Replacements in a minibinder against a Cellulomonas EFTu-like domain

The binder covers a patch of strands and adjoining loops on a translation elongation factor EFTu-like domain-containing protein from Cellulomonas, where exposed hydrophobic side chains lie between charged ones. All structures and binding effects described here come from computation and are not laboratory results.

Target: MGLFSRRTVDLQPQQPFTFVVEDLFTITAVGHVLTGRVTSGVMTRGQSAELRLPGGARPVTIRRIESRRRKQEQVLAGAEAGVVLDGFGSDDVPTKPGGDHRVIDSAALRGVELIGH

Starting binder, 67 residues: LEEEIEEVLEEVADEADTAGELTLDEKDSLLFYFVWKLRKKGIDVSINREMQNKFFKKFQKKLKEKQ

Here is the predicted structure of the unmutated complex.
């Protein structure tokens, strides 16, 4: 009985995955959200991964996964998801000129890969 | 713009999968989904903190009405 109850936590241990970024937005209470699609493998909350930014790859940890209006522990290839990453902060958010100030340039991150090993 | 944001707020509130009280966790995911849905419609509230705060309050009020 207890072994079956814990099985949902162990369904898919950490596996290699690729997640391709499509957009970036910010929620004040949450942080920076990268949205996109898992194109291969299984993406797991808490998994260490590498974010391949234009300025260089960096280690991150998947803090939160949102898919289908719910927090998810895992998302499979083919699924659209939004992720919040430990290791991606305000200094990493690309910006561009917008009149007399700078604005977020989410398009600069389109196609960026998040790779889990 | 405000009318479009209110339309999305109503859509998210109507899509909420609940017959009773929403947990804090469920409300948090719906807020996440609300902002994400705005982004898909090309509405960027990330750079307008005043608008984001305004609609977060309105969103939370609407969720209370669903309980």
């Amino acid at each position: 009985m207890g072994l079956f109850s814990r099985r949902t936590v162990d369904l898919q241990p950490q596996q290699p995955f690729t997640f391709v970024v499509e957009d970036l937005f910010t929620i004040t209470a949450v942080g920076h959200v990268l949205t996109g699609r898992v194109t291969s493998g299984v993406m797991t909350r808490g998994q260490s991964a590498e974010l391949r930014l234009p300025g260089g790859a960096r280690p991150v940890t998947i803090r939160r996964i949102e898919s289908r209006r719910r927090k998810q522990e895992q998302v499979l290839a083919g699924a659209e998801a939004g992720v919040v990453l430990d290791g991606f902060g305000s200094d990493d958010v690309p910006t561009k000129p917008g009149g007399d100030h700078r604005v977020i340039d989410s398009a600069a991150l389109r196609g960026v890969e998040l790779i889990g090993h | 713009l405000e009318e479009e944001i209110e339309e999305v707020l109503e859509e998210v509130a109507d899509e909420a999968d609940t017959a009773g009280e929403l947990t804090l966790d469920e409300k948090d995911s719906l807020l996440f989904y609300f902002v994400w849905k705005l982004r898909k419609k090309g509405i960027d509230v990330s750079i307008n903190r005043e608008m984001q705060n305004k609609f977060f309050k309105k969103f939370q009020k609407k969720l209370k009405e669903k309980q």

The binder's second helix lies across target Phe25, Ile27 and Val33. Around them are the target's acidic Asp23, Glu66 and Glu80 and basic Arg64, Arg69, Arg70 and Lys71. Each mutant is built on and compared with the parent, the best design so far.

1. Q: What is the predicted effect of W36Y, K41R and Q52M on affinity? A: None is discernible, so the parent stays. In helix 2, binder Trp36 rests against target Phe25, Thr35, Glu80, Ala81 and Gly82. Tyrosine gives up that packing but hydrogen-bonds to Glu80, which may compensate. Binder positions 41 and 52 make no steady contact before or after.

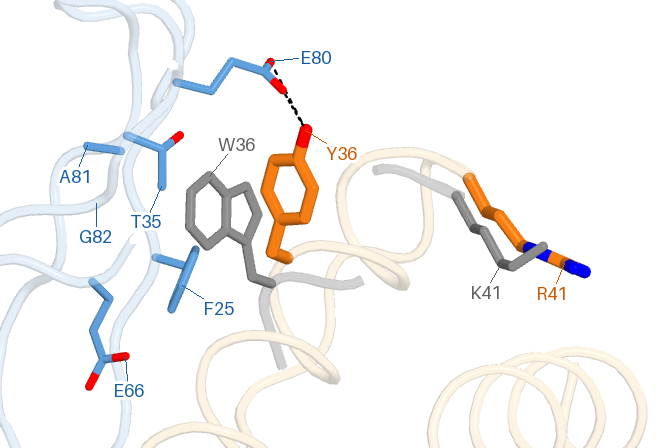
W36Y and K41R are shown with target Phe25, Thr35 and Glu80, with old side chains gray, new ones orange and target residues blue. In every panel, a dashed line is a polar contact in that particular model; some don't hold up in repeat predictions, and the text doesn't count them.

2. Q: Would one expect the Y33M, K40R mutant to bind less well than the parent? A: Yes, weaker binding is predicted, and it is dropped. Both helix 2 replacements keep their partners: Met33 lies against target Arg69, and Arg40 pairs with target Glu80. However, binder Asp25 and Ser29 lose hydrogen bonds to target Lys71, suggesting a disturbance further along the helix.

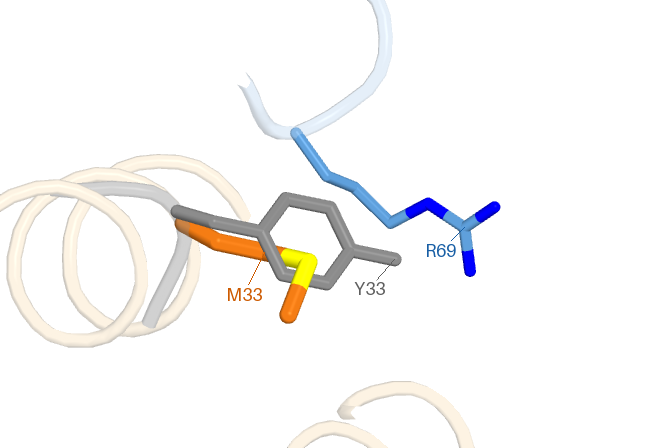
Y33M is shown with target Arg69.

3. Q: Imagine the parent with D17Y, S29A and F56L. How would affinity compare? A: It is predicted to be lower, so none is kept. Binder loop residue Asp17 loses its salt bridge to target Arg70. Ala29 touches Arg70 but lacks the hydroxyl with which serine bonds to target Glu66 and Lys71. Binder Asp25 also releases Lys71, while position 56 stays out of contact. These polar losses plausibly explain the decline.

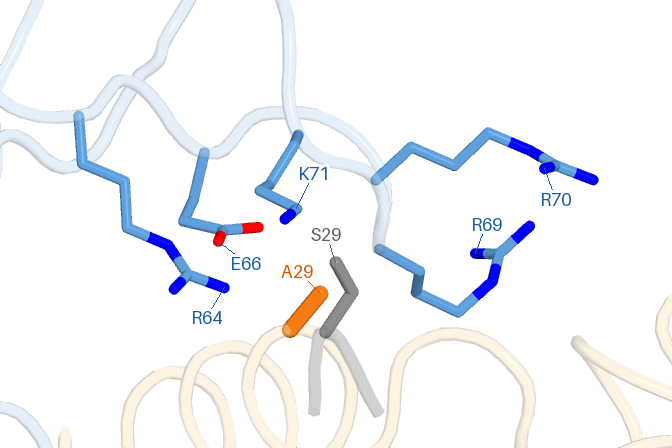
S29A is shown with target Glu66, Arg70 and Lys71.

4. Q: If K40Q, S46R and N53D were the only differences from the parent, would binding remain the same? A: No, it is computed to decrease, and the parent stands. Neutral Gln40 only grazes target Glu80, where lysine forms a salt bridge. That loss is the visible suspect, since binder positions 46, in a loop, and 53, in helix 3, have no steady partner either way.

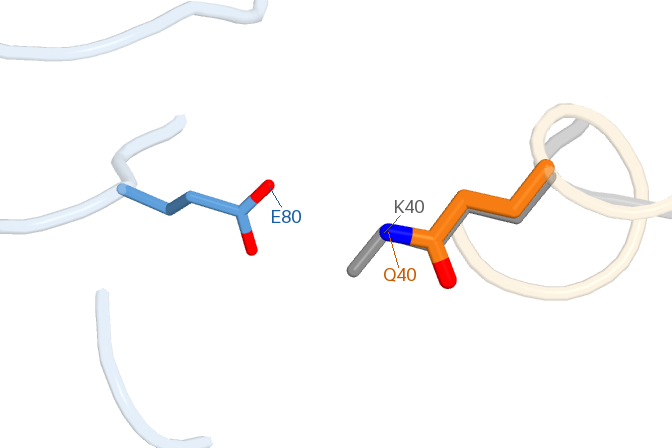
K40Q is shown with target Glu80.

5. Q: Is the pair E15Y, D25F predicted to be affinity-enhancing, affinity-reducing or affinity-neutral? A: Affinity-reducing in the model, so it is discarded. Tyr15 in helix 1 gains packing against target Arg69, but Phe25 in helix 2 forfeits aspartate's salt bridge and backbone hydrogen bond to target Lys71. Binder Phe32 and Trp36 also lose some packing. An uncharged ring seems a poor partner for this lysine.

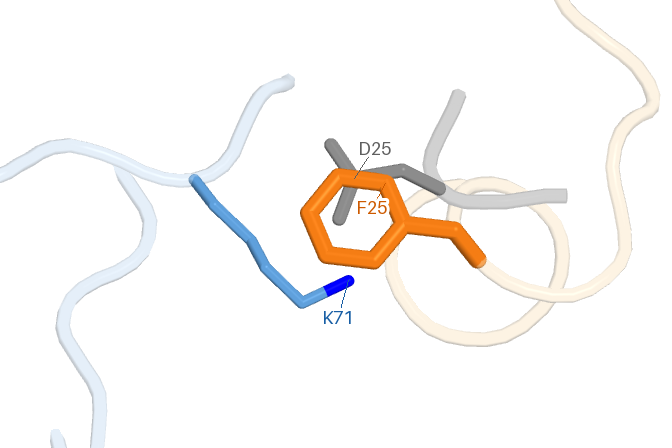
D25F is shown with target Lys71.

6. Q: How does the F32L, V35E, K40L mutant bind compared with the parent? A: More weakly, by prediction, and in a different pose; it is set aside. Binder Phe32 spans target Ile27, Val33, Arg64, Glu66 and Gly82, whereas leucine reaches only target Phe25. Glu35 abandons valine's packing on target Phe25 and Ile27, a greasy surface ill suited to a carboxylate. Leu40 touches target Ser67, Arg68 and Glu80 without a salt bridge. Any of these could contribute.

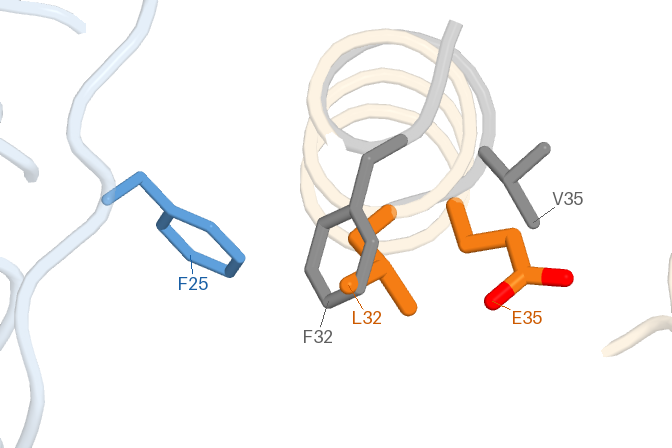
F32L and V35E are shown with target Phe25, with the old binder laid onto the new pose.

7. Q: Evaluate the effect of D17E and F32I on affinity. A: Predicted affinity increases, and this mutant becomes the parent. Binder Ile32 keeps target Val33, Arg64 and Glu66, trading Ile27 and Gly82 for Phe25 and Val30. Binder Asp25 gains a salt bridge to Arg64. Binder Asp28 gives up target Lys71 but packs against Val30 and escapes the like charge of Glu66. Since Glu17 loses the salt bridge to target Arg70, better seating around isoleucine is the likelier cause, though it is not isolated.

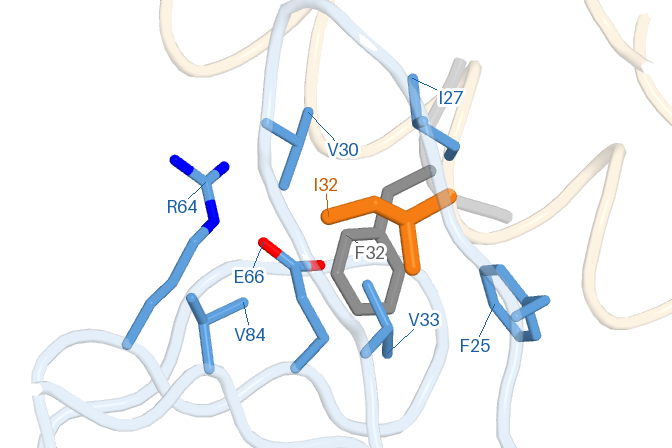
F32I is shown with target Phe25, Val30, Val33, Arg64 and Glu66.

8. Q: Is the L1D, Q52R mutant expected to bind less well than the parent? A: No, better binding is predicted, and both replacements are carried forward. Binder position 1 is out of contact throughout. In helix 3, Gln52 brushes target Ile27, Thr28 and Ala29, while arginine has no steady partner. The contacts do not explain the gain.

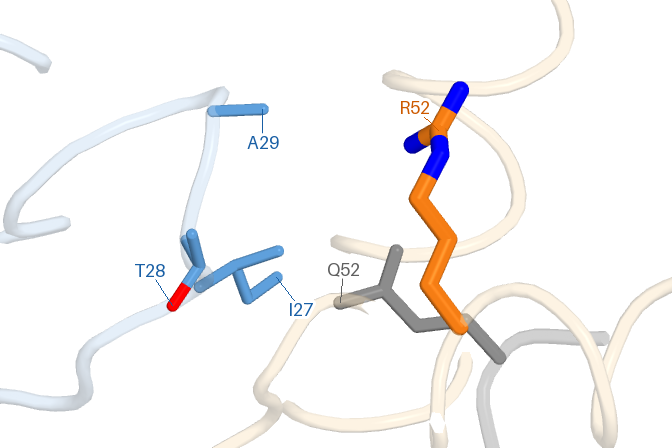
Q52R is shown with target Ile27, Thr28 and Ala29.

9. Q: Imagine a version differing only by D28A and I32L. How would its affinity compare? A: Modelled affinity is lower, so the parent is retained. Binder Ala28 loses aspartate's salt bridge to target Arg64 and hardly reaches Val30. Leu32 picks up target Ile27 but leaves Val30 and Arg64, and binder Ile47 loosens from target Ile27 and Thr28. Lost charge and altered branching may both matter.

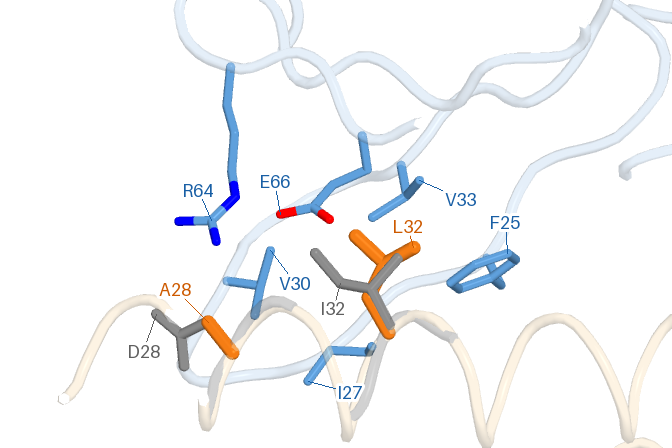
I32L and D28A are shown with target Ile27, Val30, Val33 and Arg64.

10. Q: With L22V, D25E and L30S, would binding stay the same? A: No, it is predicted to decrease, and the mutant is dropped. Binder Asp25 pairs with target Arg64 and Lys71, but here glutamate holds neither. Binder Glu21 gains salt bridges to target Arg69 and Arg70, while binder Glu15 loses a hydrogen bond to Arg69. Positions 22 and 30 have no steady target contact, so any effect of theirs is probably indirect.

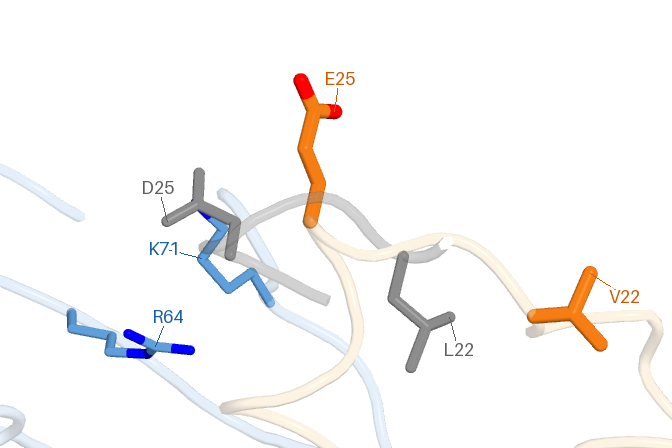
D25E and L22V are shown with target Arg64 and Lys71.

11. Q: Categorise D25E, S46N and F56L together: enhancing, reducing or neutral? A: Affinity-enhancing by prediction, giving a new parent. Binder Glu25 releases target Arg64 but keeps Lys71, so glutamate can serve here. Loop residue Asn46 hydrogen-bonds to the backbone of target Thr26, which serine only skims. Binder Arg39 and Arg52 gain bonds to the backbones of target Leu24 and Thr28, respectively; Leu56 stays out of contact. A firmer grip along this strand may underlie the gain.

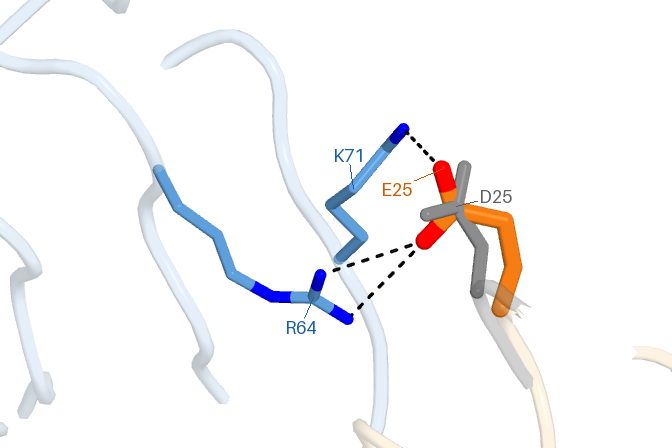
D25E is shown with target Arg64 and Lys71.

12. Q: Describe how the A13V, W36Y, K61E mutant binds compared with the parent. A: It is expected to bind about as well, and is not adopted. Binder Tyr36 again exchanges much of tryptophan's packing for a hydrogen bond to target Glu80, this time retaining target Phe25. Either aromatic appears acceptable. Binder positions 13 and 61, in the flanking helices, have no steady partners.

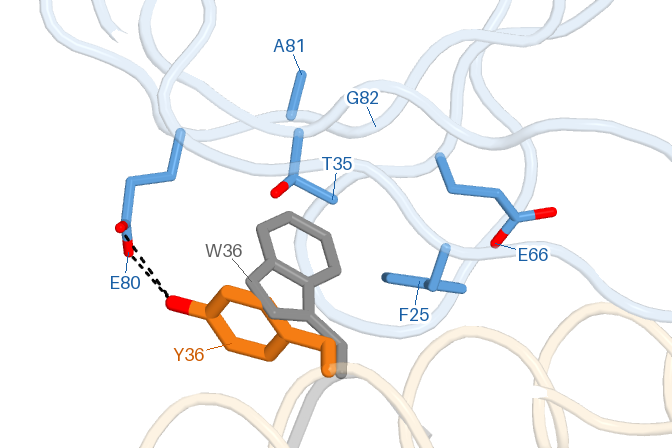
W36Y is shown with target Phe25, Thr35 and Glu80.

13. Q: What do A16V and T23S do to affinity? A: No discernible effect is predicted, and the parent is unchanged. Both are modest replacements at binder loop positions, and neither the old nor the new side chains engage the target steadily.

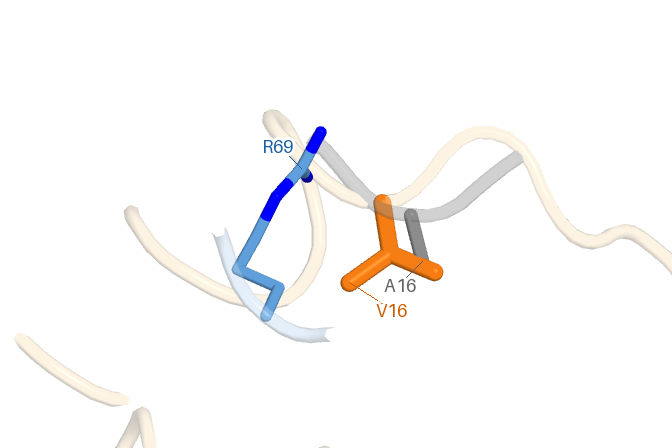
A16V is shown with target Arg69.

14. Q: Would one expect A16V with L30S to bind less well? A: Yes, weaker binding is predicted, so neither is kept. Binder Val16 grazes target Arg69 and binder Glu15 gains a salt bridge to it, but binder Arg52 loses its bond to target Thr28. Because A16V is tolerated in mutant 13 and L30S also appears in mutant 10, suspicion falls on L30S. Leu30 makes no steady target contact and may instead support the binder's fold.

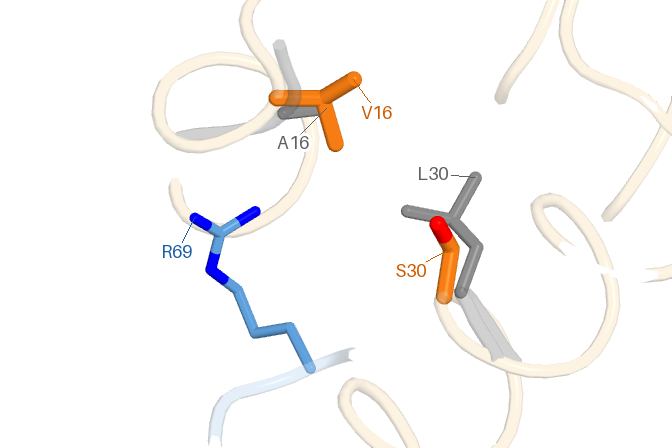
A16V and L30S are shown with target Arg69.

15. Q: Picture the parent with S29W and I47V. How would affinity compare? A: It is computed to be far lower, with a shifted pose, and the mutant is discarded. Binder Ser29 hydrogen-bonds to target Arg64 and Glu66. Tryptophan keeps the Glu66 bond and spreads over target Val30, Val33, Gly82 and Val84, perhaps displacing the helix. Binder Val47 touches target Phe25 but loses isoleucine's packing on Ile27 and its main-chain bonds to Thr26 and Thr28. Either replacement could be responsible.

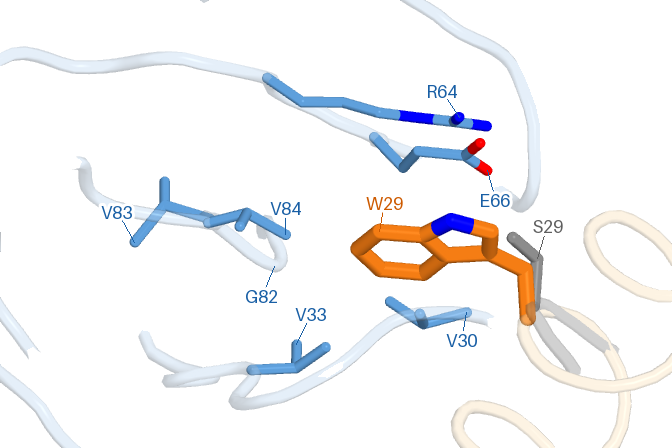
S29W is shown with target Val30, Val33, Arg64 and Glu66, with the old binder laid onto the new pose.

16. Q: If L31Y and Y33V were the only differences, would binding remain the same? A: No, a large decrease is predicted, and the parent stays. Binder Tyr31 still meets target Ile27, while Val33 touches target Arg68 instead of Arg69. Binder Ile32 loses target Val33, binder Val35 loses Ile27, and binder Arg39 loses its bond to target Leu24. Extra bulk at 31 and a shorter side chain at 33 may together unseat helix 2.

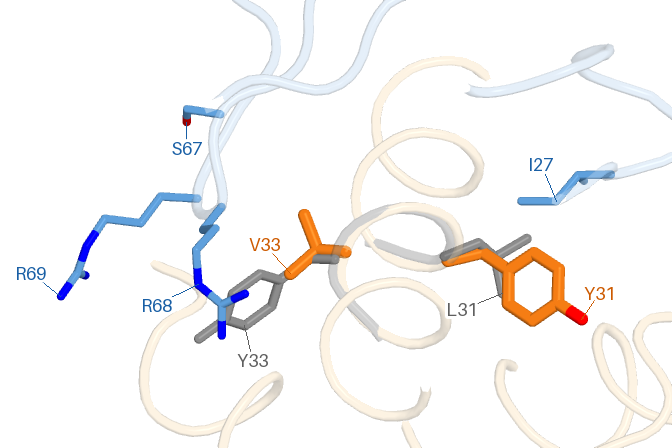
Y33V and L31Y are shown with target Ile27, Arg68 and Arg69.

The best design overall is mutant 11, which carries L1D, D17E, D25E, F32I, S46N, Q52R and F56L and is predicted to bind far better than the starting binder.

Final binder: DEEEIEEVLEEVADEAETAGELTLEEKDSLLIYFVWKLRKKGIDVNINREMRNKFLKKFQKKLKEKQ

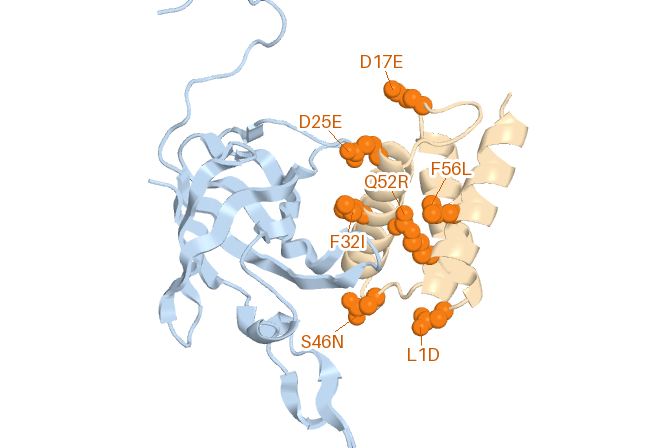
The whole final complex is shown with the target pale blue, the binder pale orange and side chains that differ from the start as orange spheres.

For this target, the predictions favor a helix that sets aliphatic Leu31, Ile32 and Val35 against the target patch of Phe25, Ile27, Val30 and Val33, with tryptophan or tyrosine at binder position 36. Around that core, they favor binder acids at 25 and 28 for target Lys71 and Arg64, a small hydroxyl at 29 for Arg64 and Glu66, tyrosine at 33 against Arg69, and basic Arg39 and Lys40 for Asp23 and Glu80. Binder Asn46, Ile47 and Arg52 add hydrogen bonds to the target backbone at Thr26 and Thr28.

The predictions disfavor removing the charges at binder positions 25, 28 and 40, adding bulk at 29 or 31, placing leucine at 32 or an acid at 35, shrinking Tyr33 or Ile47, and making Leu30 polar. Because every mutant combines replacements, these preferences for single positions remain inferences.